# Designing an antibody Fv against Actinomycetes ferredoxin

Target ferredoxin: MTDTGTRTASGAGVTITIDHELCYGTGACARRASDVFVILGDVQAETGKSYVRADVAWDQVDGATVKSAADACPWAAIEVSG

Starting Fv, with heavy (HC) and light (LC) chains each numbered sequentially: VH: QVQLVQSGAEVKKPGSSVKVSCKASGGTFEFLVISWVRQAPGQGLEWMGWILLDYGKTNYAQKFQGRVIITADESSNTAYMELNSLKSEDTAVYYCAKLNVREMVGGRYEAANYIDIWGQGTMVTVSS VL: DIVLTQTPLSLPVSLGDQASISCRSSQSVSKNSRRSPYHWYLQKPGQSPKLLIYKISNRASGVPDRFSGSGSGTDFTLKISRVEAEDLGVYFCSQSYGPKSITFGAGTKLELK

The two are predicted to dock like this:
Amino acid sequence: MTDTGTRTASGAGVTITIDHELCYGTGACARRASDVFVILGDVQAETGKSYVRADVAWDQVDGATVKSAADACPWAAIEVSG
Amino acid sequence: QVQLVQSGAEVKKPGSSVKVSCKASGGTFEFLVISWVRQAPGQGLEWMGWILLDYGKTNYAQKFQGRVIITADESSNTAYMELNSLKSEDTAVYYCAKLNVREMVGGRYEAANYIDIWGQGTMVTVSS
Amino acid sequence: DIVLTQTPLSLPVSLGDQASISCRSSQSVSKNSRRSPYHWYLQKPGQSPKLLIYKISNRASGVPDRFSGSGSGTDFTLKISRVEAEDLGVYFCSQSYGPKSITFGAGTKLELK
Repeated sequence: MTDTGTRTASGAGVTITIDHELCYGTGACARRASDVFVILGDVQAETGKSYVRADVAWDQVDGATVKSAADACPWAAIEVSG
Repeated sequence: QVQLVQSGAEVKKPGSSVKVSCKASGGTFEFLVISWVRQAPGQGLEWMGWILLDYGKTNYAQKFQGRVIITADESSNTAYMELNSLKSEDTAVYYCAKLNVREMVGGRYEAANYIDIWGQGTMVTVSS
Repeated sequence: DIVLTQTPLSLPVSLGDQASISCRSSQSVSKNSRRSPYHWYLQKPGQSPKLLIYKISNRASGVPDRFSGSGSGTDFTLKISRVEAEDLGVYFCSQSYGPKSITFGAGTKLELK
């Protein structure tokens, strides 16, 4: 909660960074990769944001699927590296 | 290339409403975001709000909350701006404008939010 | 709310002059991974605005290299090295950050003396 609303999670050589200032909460990332992403908060009030789920099975994460989910974000709120 | 074409000029009485259309053509749009910006005679640019057509999501400038309604027809890539309870100070040219929401830089997307294409403008005159 | 202050509001020039326009933001918006959320638009008489400079210093397609943008923090500058008649009009700076609102400066009218 330092200064930006940026969230980072890593596992199995994959790092996911989500910038909540750029996230409009469309839900596209969670629909494309629901085992990795979840929307928390009220999307209709523009307070809904994407989070990396705490229970991600990192050894089962498909990097291409996560990248495709990140690419569904209009303002590129989700960066995937690794 | 991409064009934004707006509906024609309108003359309105105080207390009435106006609805201006904006059709995007000449391109393929992954995320079509249309912003509405007005300019009173001799004045600067004033952002009113935007719509992301694919999701029907809107964001309104606080000044226009409750008076502006921005809608879209995704199948025709057309956005609409309706301004209610018109007053003489609403006399202005109303522009639609396409936002470039992201761009590919070095093999990855980066956020943007600048206007790359403007419509021709629609003059709305409010007079008693 | 973020306010963009442009100076000067009117800039009389002779053709061939160097011109400089300043834009100052009341708050920084680039706290995280997004930098350079500042842009410049030119509106020539009787025309719609057109993109001139995006993300502080990138010239839009077709913009001559006599236009340059610079700045950091909350202070940004547009320079024209040699003003030509086609450069006359009103220059607006703009600030935006992702899906948030868009702000414009009040404009600087570049006009002949």

All structures and binding outcomes here are computed predictions, and none has been measured.

## HC E30D, V101H, E110G and LC R34N

Good or bad for predicted binding: these four mutations?

Result: Bad. In CDR-H3, HC H101 keeps valine's contacts with target P74 and W75 and adds a hydrogen bond to the P74 backbone, but LC G98 loses its backbone bond to W75. The other mutated positions have little or no target contact. No single mutation can be blamed.

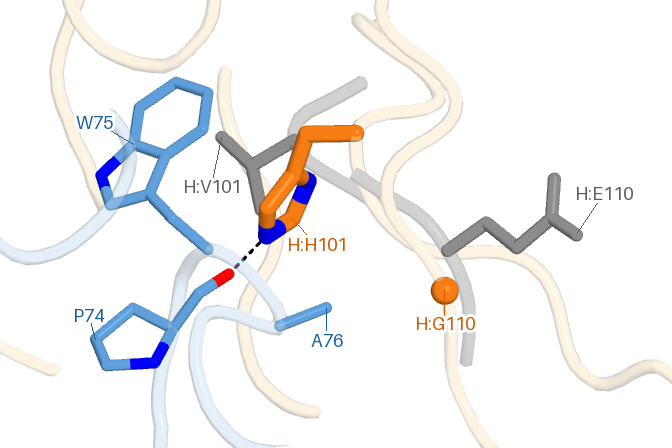
HC V101H and E110G near target P74, W75 and A76, with old side chains gray, new ones orange and the target blue. Dashes in these pictures mark polar contacts in a single prediction; a bond that most other predictions lack is treated as absent in the text.

## HC V33I

Does HC V33I, in CDR-H1, make a better or a worse binder?

Result: A worse binder, by prediction. Isoleucine rests against target W75 as valine does, and HC Y55 gains a hydrogen bond to target R31. However, HC V101 leaves target P74 and LC G98 loses its bond to W75, so the extra bulk may unsettle neighbouring contacts.

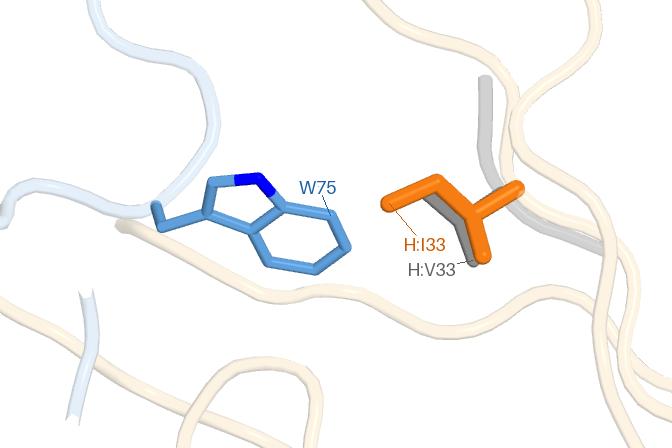
HC V33I beside target W75.

## HC Y55T, N59S, V101F and N113E

If we make these mutations in CDR-H2 and CDR-H3, do we lose affinity?

Result: Yes, predicted affinity falls sharply. No reliable binding pose emerges, so the cause is unclear. The variant replaces HC Y55, which lies against target T26, and enlarges HC V101 beside target P74 and W75. The two asparagines it removes only graze the target.

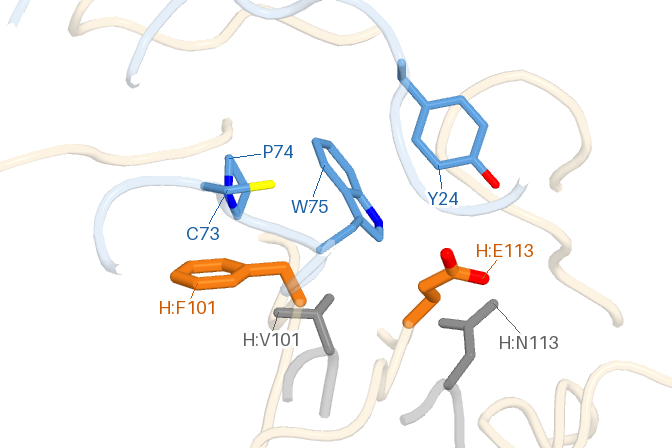
HC V101F and N113E with target Y24, C73, P74 and W75.

## HC F31N, L52G, R102I and E110Q

What verdict would you give this set, spread across the heavy-chain loops?

Result: Very unfavourable; predicted binding drops far, and the variant cannot be placed with confidence. In the running best, HC F31 covers target A72 and P74, while HC R102 hydrogen-bonds to the backbone of target D71 and C73. Isoleucine's side chain cannot make those bonds, a plausible but unisolated cause.

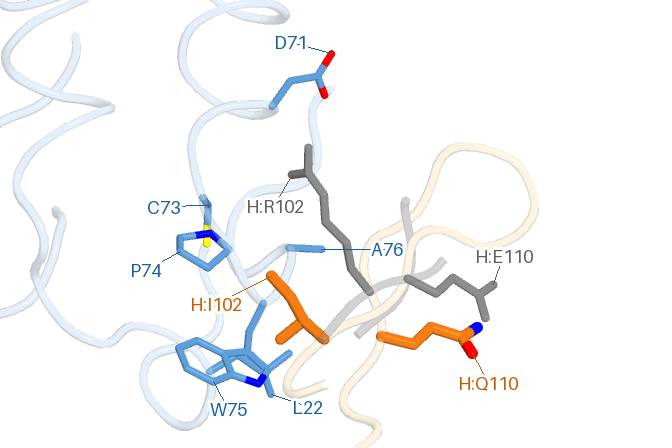
HC R102I and E110Q, laid onto the earlier design's pose, with target L22, D71, C73, P74, W75 and A76.

## HC F31V, Y55E, N59P and N113I

True or false: relative to the running best, these mutations would favor binding.

Result: False; predicted binding is about the same, so they are not kept. The pose shifts. HC V31 still reaches target P74 but not A72, and HC E55 trades tyrosine's contact with target T26 for a salt bridge to R31. LC K100 meets target Y24, while hydrogen bonds to target Y24 and D19 disappear. Gains and losses may cancel.

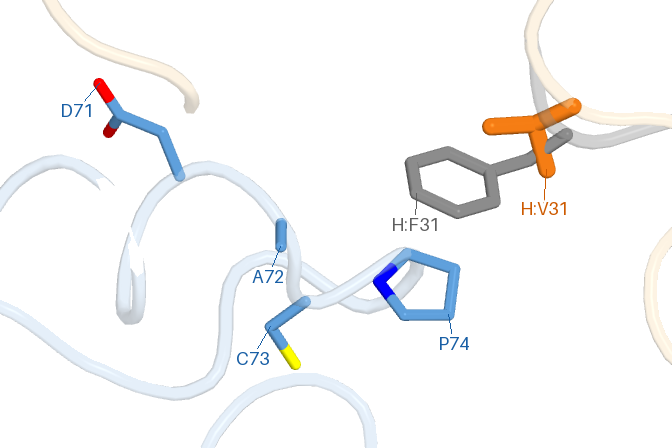
HC F31V with target D71, A72, C73 and P74.

## HC V101T

Give a verdict on HC V101T: tighter, looser, or same binding?

Result: Tighter, as modelled, and this becomes the running best. Threonine is about valine's size but carries a hydroxyl. It stays against target W75 and replaces nonpolar contact with P74 by a hydrogen bond to its backbone, which probably explains the gain. HC Y55 also engages target R31, although LC Y97 lets go of target D19 and L22.

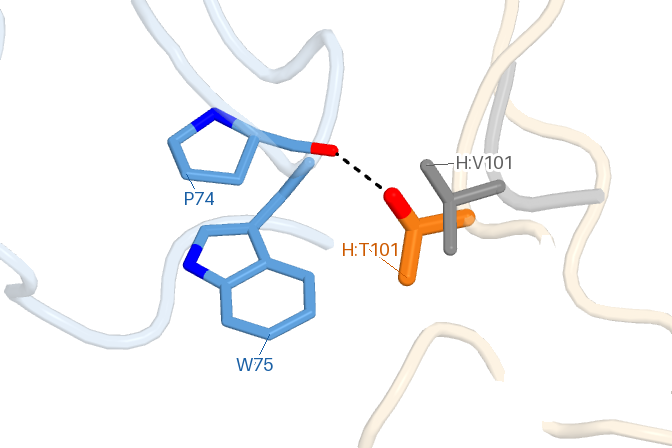
HC V101T with target P74 and W75.

## HC T101M

Good or bad for predicted binding: HC T101M?

Result: Bad. Methionine still touches target W75, but the bond to the P74 backbone goes, as do contacts made by HC V33, L52 and N59. This CDR-H3 site seems to prefer a compact hydrogen-bond donor to a long, greasy side chain.

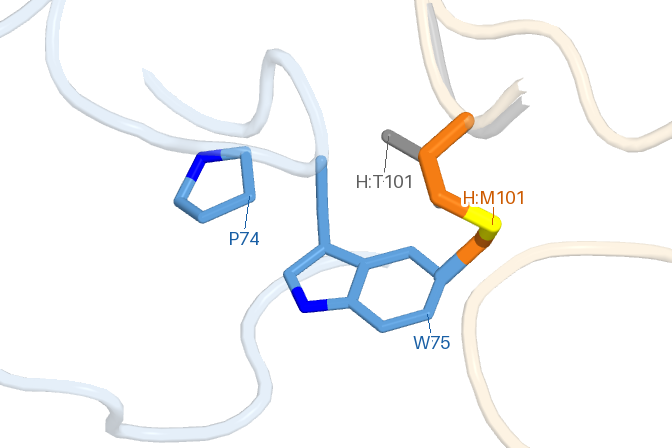
HC T101M with target P74 and W75.

## HC E103I, A111P and LC S30P, P37S

Do these mutations in CDR-H3 and CDR-L1 make a better or a worse binder?

Result: A better binder is predicted, and all four carry forward. Only HC 111 has steady target contact, with proline lying against target L22 as alanine does. Elsewhere, hydrogen bonds form to target Y24, W75 and T4, while some CDR-H2 packing is lost. Moving prolines may reshape the loops, but this variant cannot apportion credit.

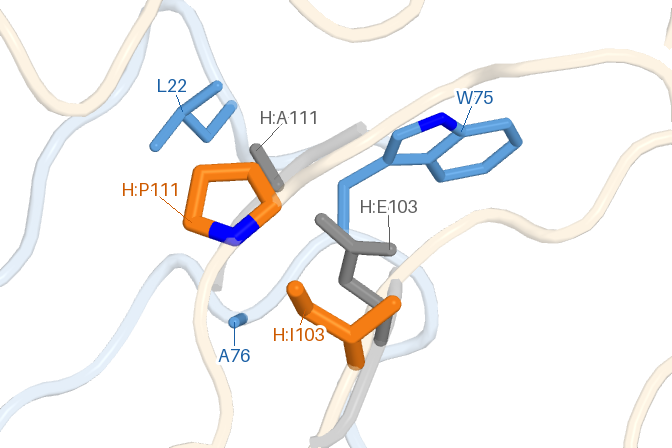
HC A111P and E103I with target L22, W75 and A76.

## HC I115L

If we make HC I115L, do we lose affinity?

Result: No, predicted affinity holds about level, and the running best stands. Neither side chain at this CDR-H3 position keeps contact with the target, so a similar hydrophobic residue may matter little. A new bond from HC K57 to the target Y24 backbone brings no clear benefit.

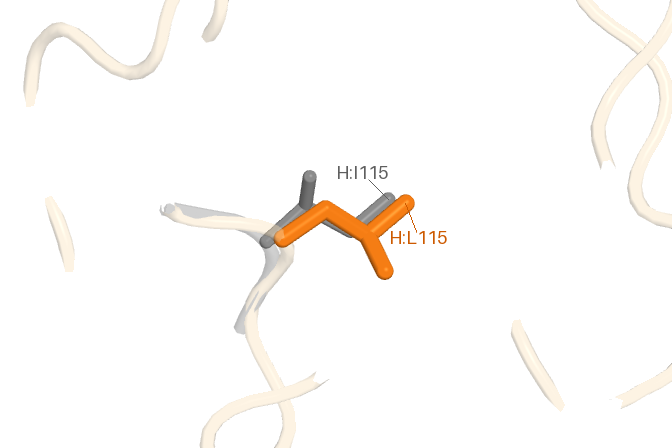
HC I115L, with no target residue close enough to be drawn.

## HC V33I and E110V

What verdict would you give this pair?

Result: Favourable; predicted binding goes up, and both join the running best. HC I33 touches target W75 more lightly than valine, and HC 110 only brushes target A76 before and after. The gain may be indirect: HC G107 forms a backbone bond to target K67, and HC Y55 and N59 settle against target R31 and Y24, though other hydrogen bonds to Y24 and W75 go. V33I alone hurts the starting design, so either E110V or the changed background may make the difference.

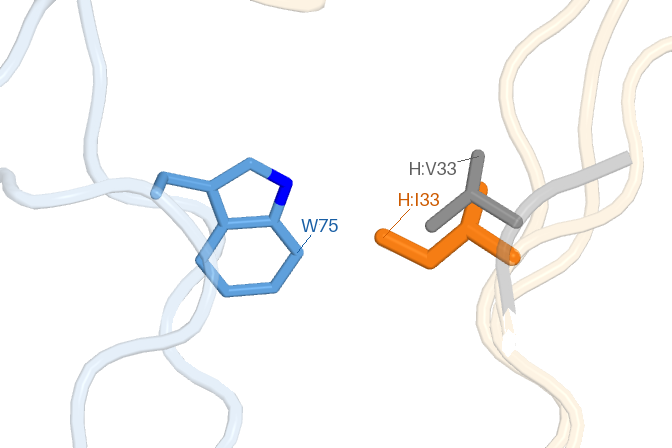
HC V33I beside target W75.

## HC W50Y and T101F

True or false: these aromatic substitutions would favor binding.

Result: False; they are predicted to disfavor it strongly. In CDR-H2, HC W50 spans target Y24 and W75, whereas the smaller tyrosine holds neither. HC F101 touches W75 but cannot donate threonine's bond to target P74. Either loss could contribute.

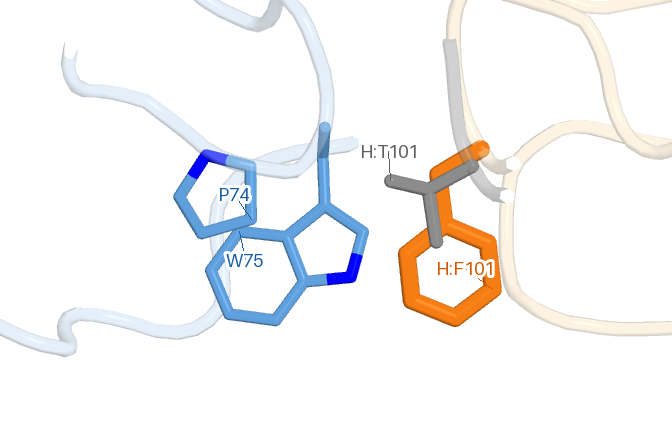
HC T101F with target P74 and W75.

## HC V110G and LC P99W

Give a verdict on these two mutations: tighter, looser, or same binding?

Result: Much looser, by prediction. In CDR-L3, LC W99 keeps proline's contacts with target L22, Y24 and W75 and adds bonds to the E21 and C23 backbone. Yet HC G107 and P111 lose target K67 and A76, respectively. Glycine may loosen CDR-H3, or tryptophan may distort CDR-L3.

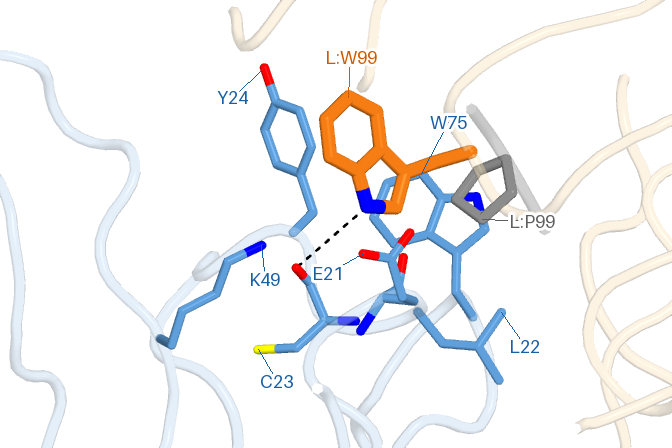
LC P99W with target E21, L22, C23, Y24, K49 and W75.

## HC N59Y, R102S and LC R34L, P99W

Good or bad for predicted binding: these four mutations?

Result: Very bad, with no dependable pose to examine. All four replace interface residues. In the running best, HC N59 hydrogen-bonds to target Y24, HC R102 holds the target backbone, and LC R34 forms a salt bridge with target E79. Losing these polar anchors could explain the drop, as could replacing LC P99.

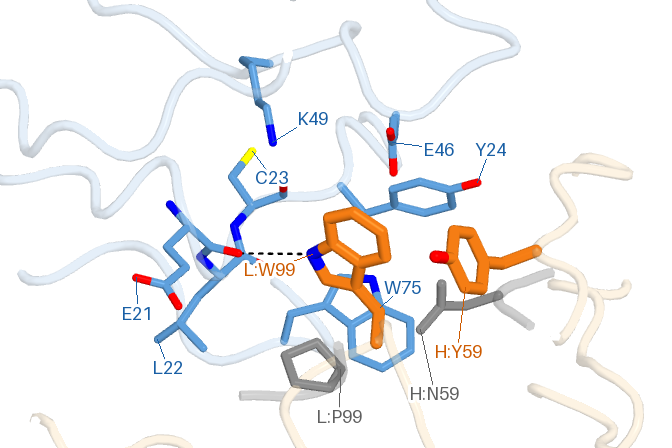
LC P99W and HC N59Y with target E21, L22, C23, Y24, E46, K49 and W75.

## LC G98H

Does LC G98H, in CDR-L3, make a better or a worse binder?

Result: A far worse binder, as modelled. Glycine only skims target L22, and histidine finds no lasting contact. Next door, LC P99 loses target W75 and LC K100 loses its salt bridge to target E21. The loop probably needs glycine's small size or backbone freedom to position these neighbours.

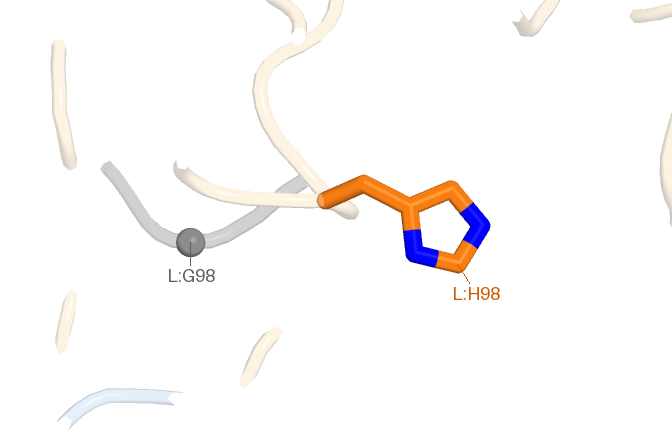
LC G98H, with the old binder laid onto the new pose and no target residue close enough to be drawn.

## HC W50I

If we make HC W50I, do we lose affinity?

Result: Yes, predicted affinity falls. Isoleucine gives up target Y24 and scarcely reaches W75. Since tyrosine also loses these contacts, tryptophan's broad ring seems to matter more than hydrophobic or aromatic character alone.

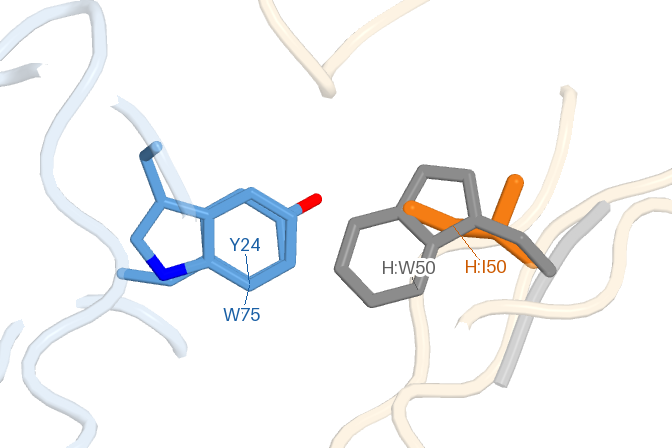
HC W50I with target Y24 and W75.

## HC T101I, Y109I and LC P99Y, K100H

What verdict would you give these mutations in CDR-H3 and CDR-L3?

Result: Very unfavourable; predicted binding goes far down. LC Y99 spreads over more of the target and hydrogen-bonds to its K49, while HC I109 keeps tyrosine's contact with target D71. But HC I101 loses the bond to target P74, and LC H100 replaces the salt bridge to target E21 with hydrogen bonds. Added contacts apparently do not make up for the losses.

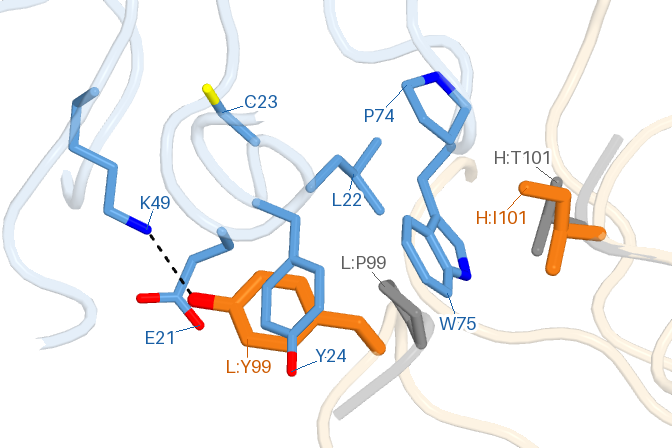
LC P99Y and HC T101I with target E21, L22, C23, Y24, K49, P74 and W75.

## HC P111A

True or false: relative to the running best, HC P111A would favor binding.

Result: False; it is predicted to disfavor binding. Alanine keeps target L22 but loses A76, and LC R34 no longer lies against target E79. This reversion isolates a benefit of proline, perhaps from its ring filling space and stiffening CDR-H3.

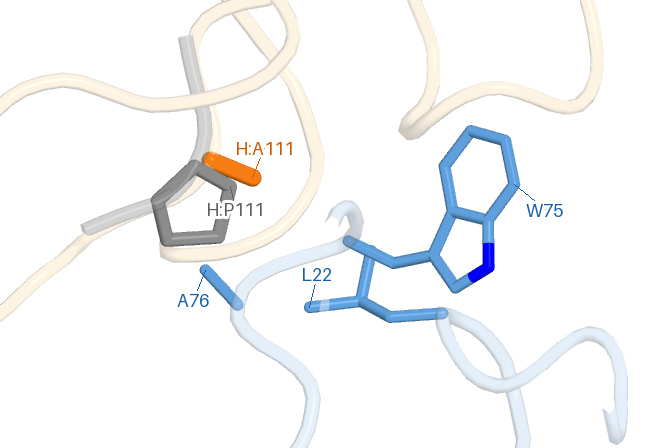
HC P111A with target L22, W75 and A76.

## The overall best design

Final Fv: VH: QVQLVQSGAEVKKPGSSVKVSCKASGGTFEFLIISWVRQAPGQGLEWMGWILLDYGKTNYAQKFQGRVIITADESSNTAYMELNSLKSEDTAVYYCAKLNTRIMVGGRYVPANYIDIWGQGTMVTVSS VL: DIVLTQTPLSLPVSLGDQASISCRSSQSVPKNSRRSSYHWYLQKPGQSPKLLIYKISNRASGVPDRFSGSGSGTDFTLKISRVEAEDLGVYFCSQSYGPKSITFGAGTKLELK

It carries HC V33I, V101T, E103I, E110V and A111P, with LC S30P and P37S. It is predicted to bind far better than the start, with moderate confidence in the modelled interface.

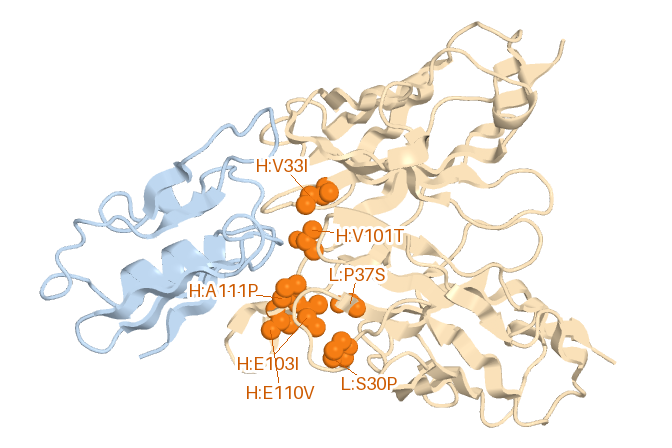
The final complex, with the target pale blue, the binder pale orange and side chains that differ from the start as orange spheres.

## What does this target want from a binder?

The predictions favor close-fitting nonpolar rings over target L22, Y24 and P74 to A76: tryptophan at HC 50 and proline at HC 111 and LC 99. At HC 101 they favor threonine, compact and able to bond to the target P74 backbone.

Around this core, the modelled interface uses HC R102 on the backbone of target D71 and C73, HC N59 on target Y24, and HC Y55 on target T26 and R31. Positive LC R34, R35 and K100 pair with target E79, D19 and E21, respectively. Support for these residues is less direct, as none is mutated alone.

The predictions argue against bulk at HC 101, shrinking HC W50 and replacing LC G98. Every variant with an aromatic at LC 99 also fares far worse, though always alongside other mutations, even when that residue adds contacts.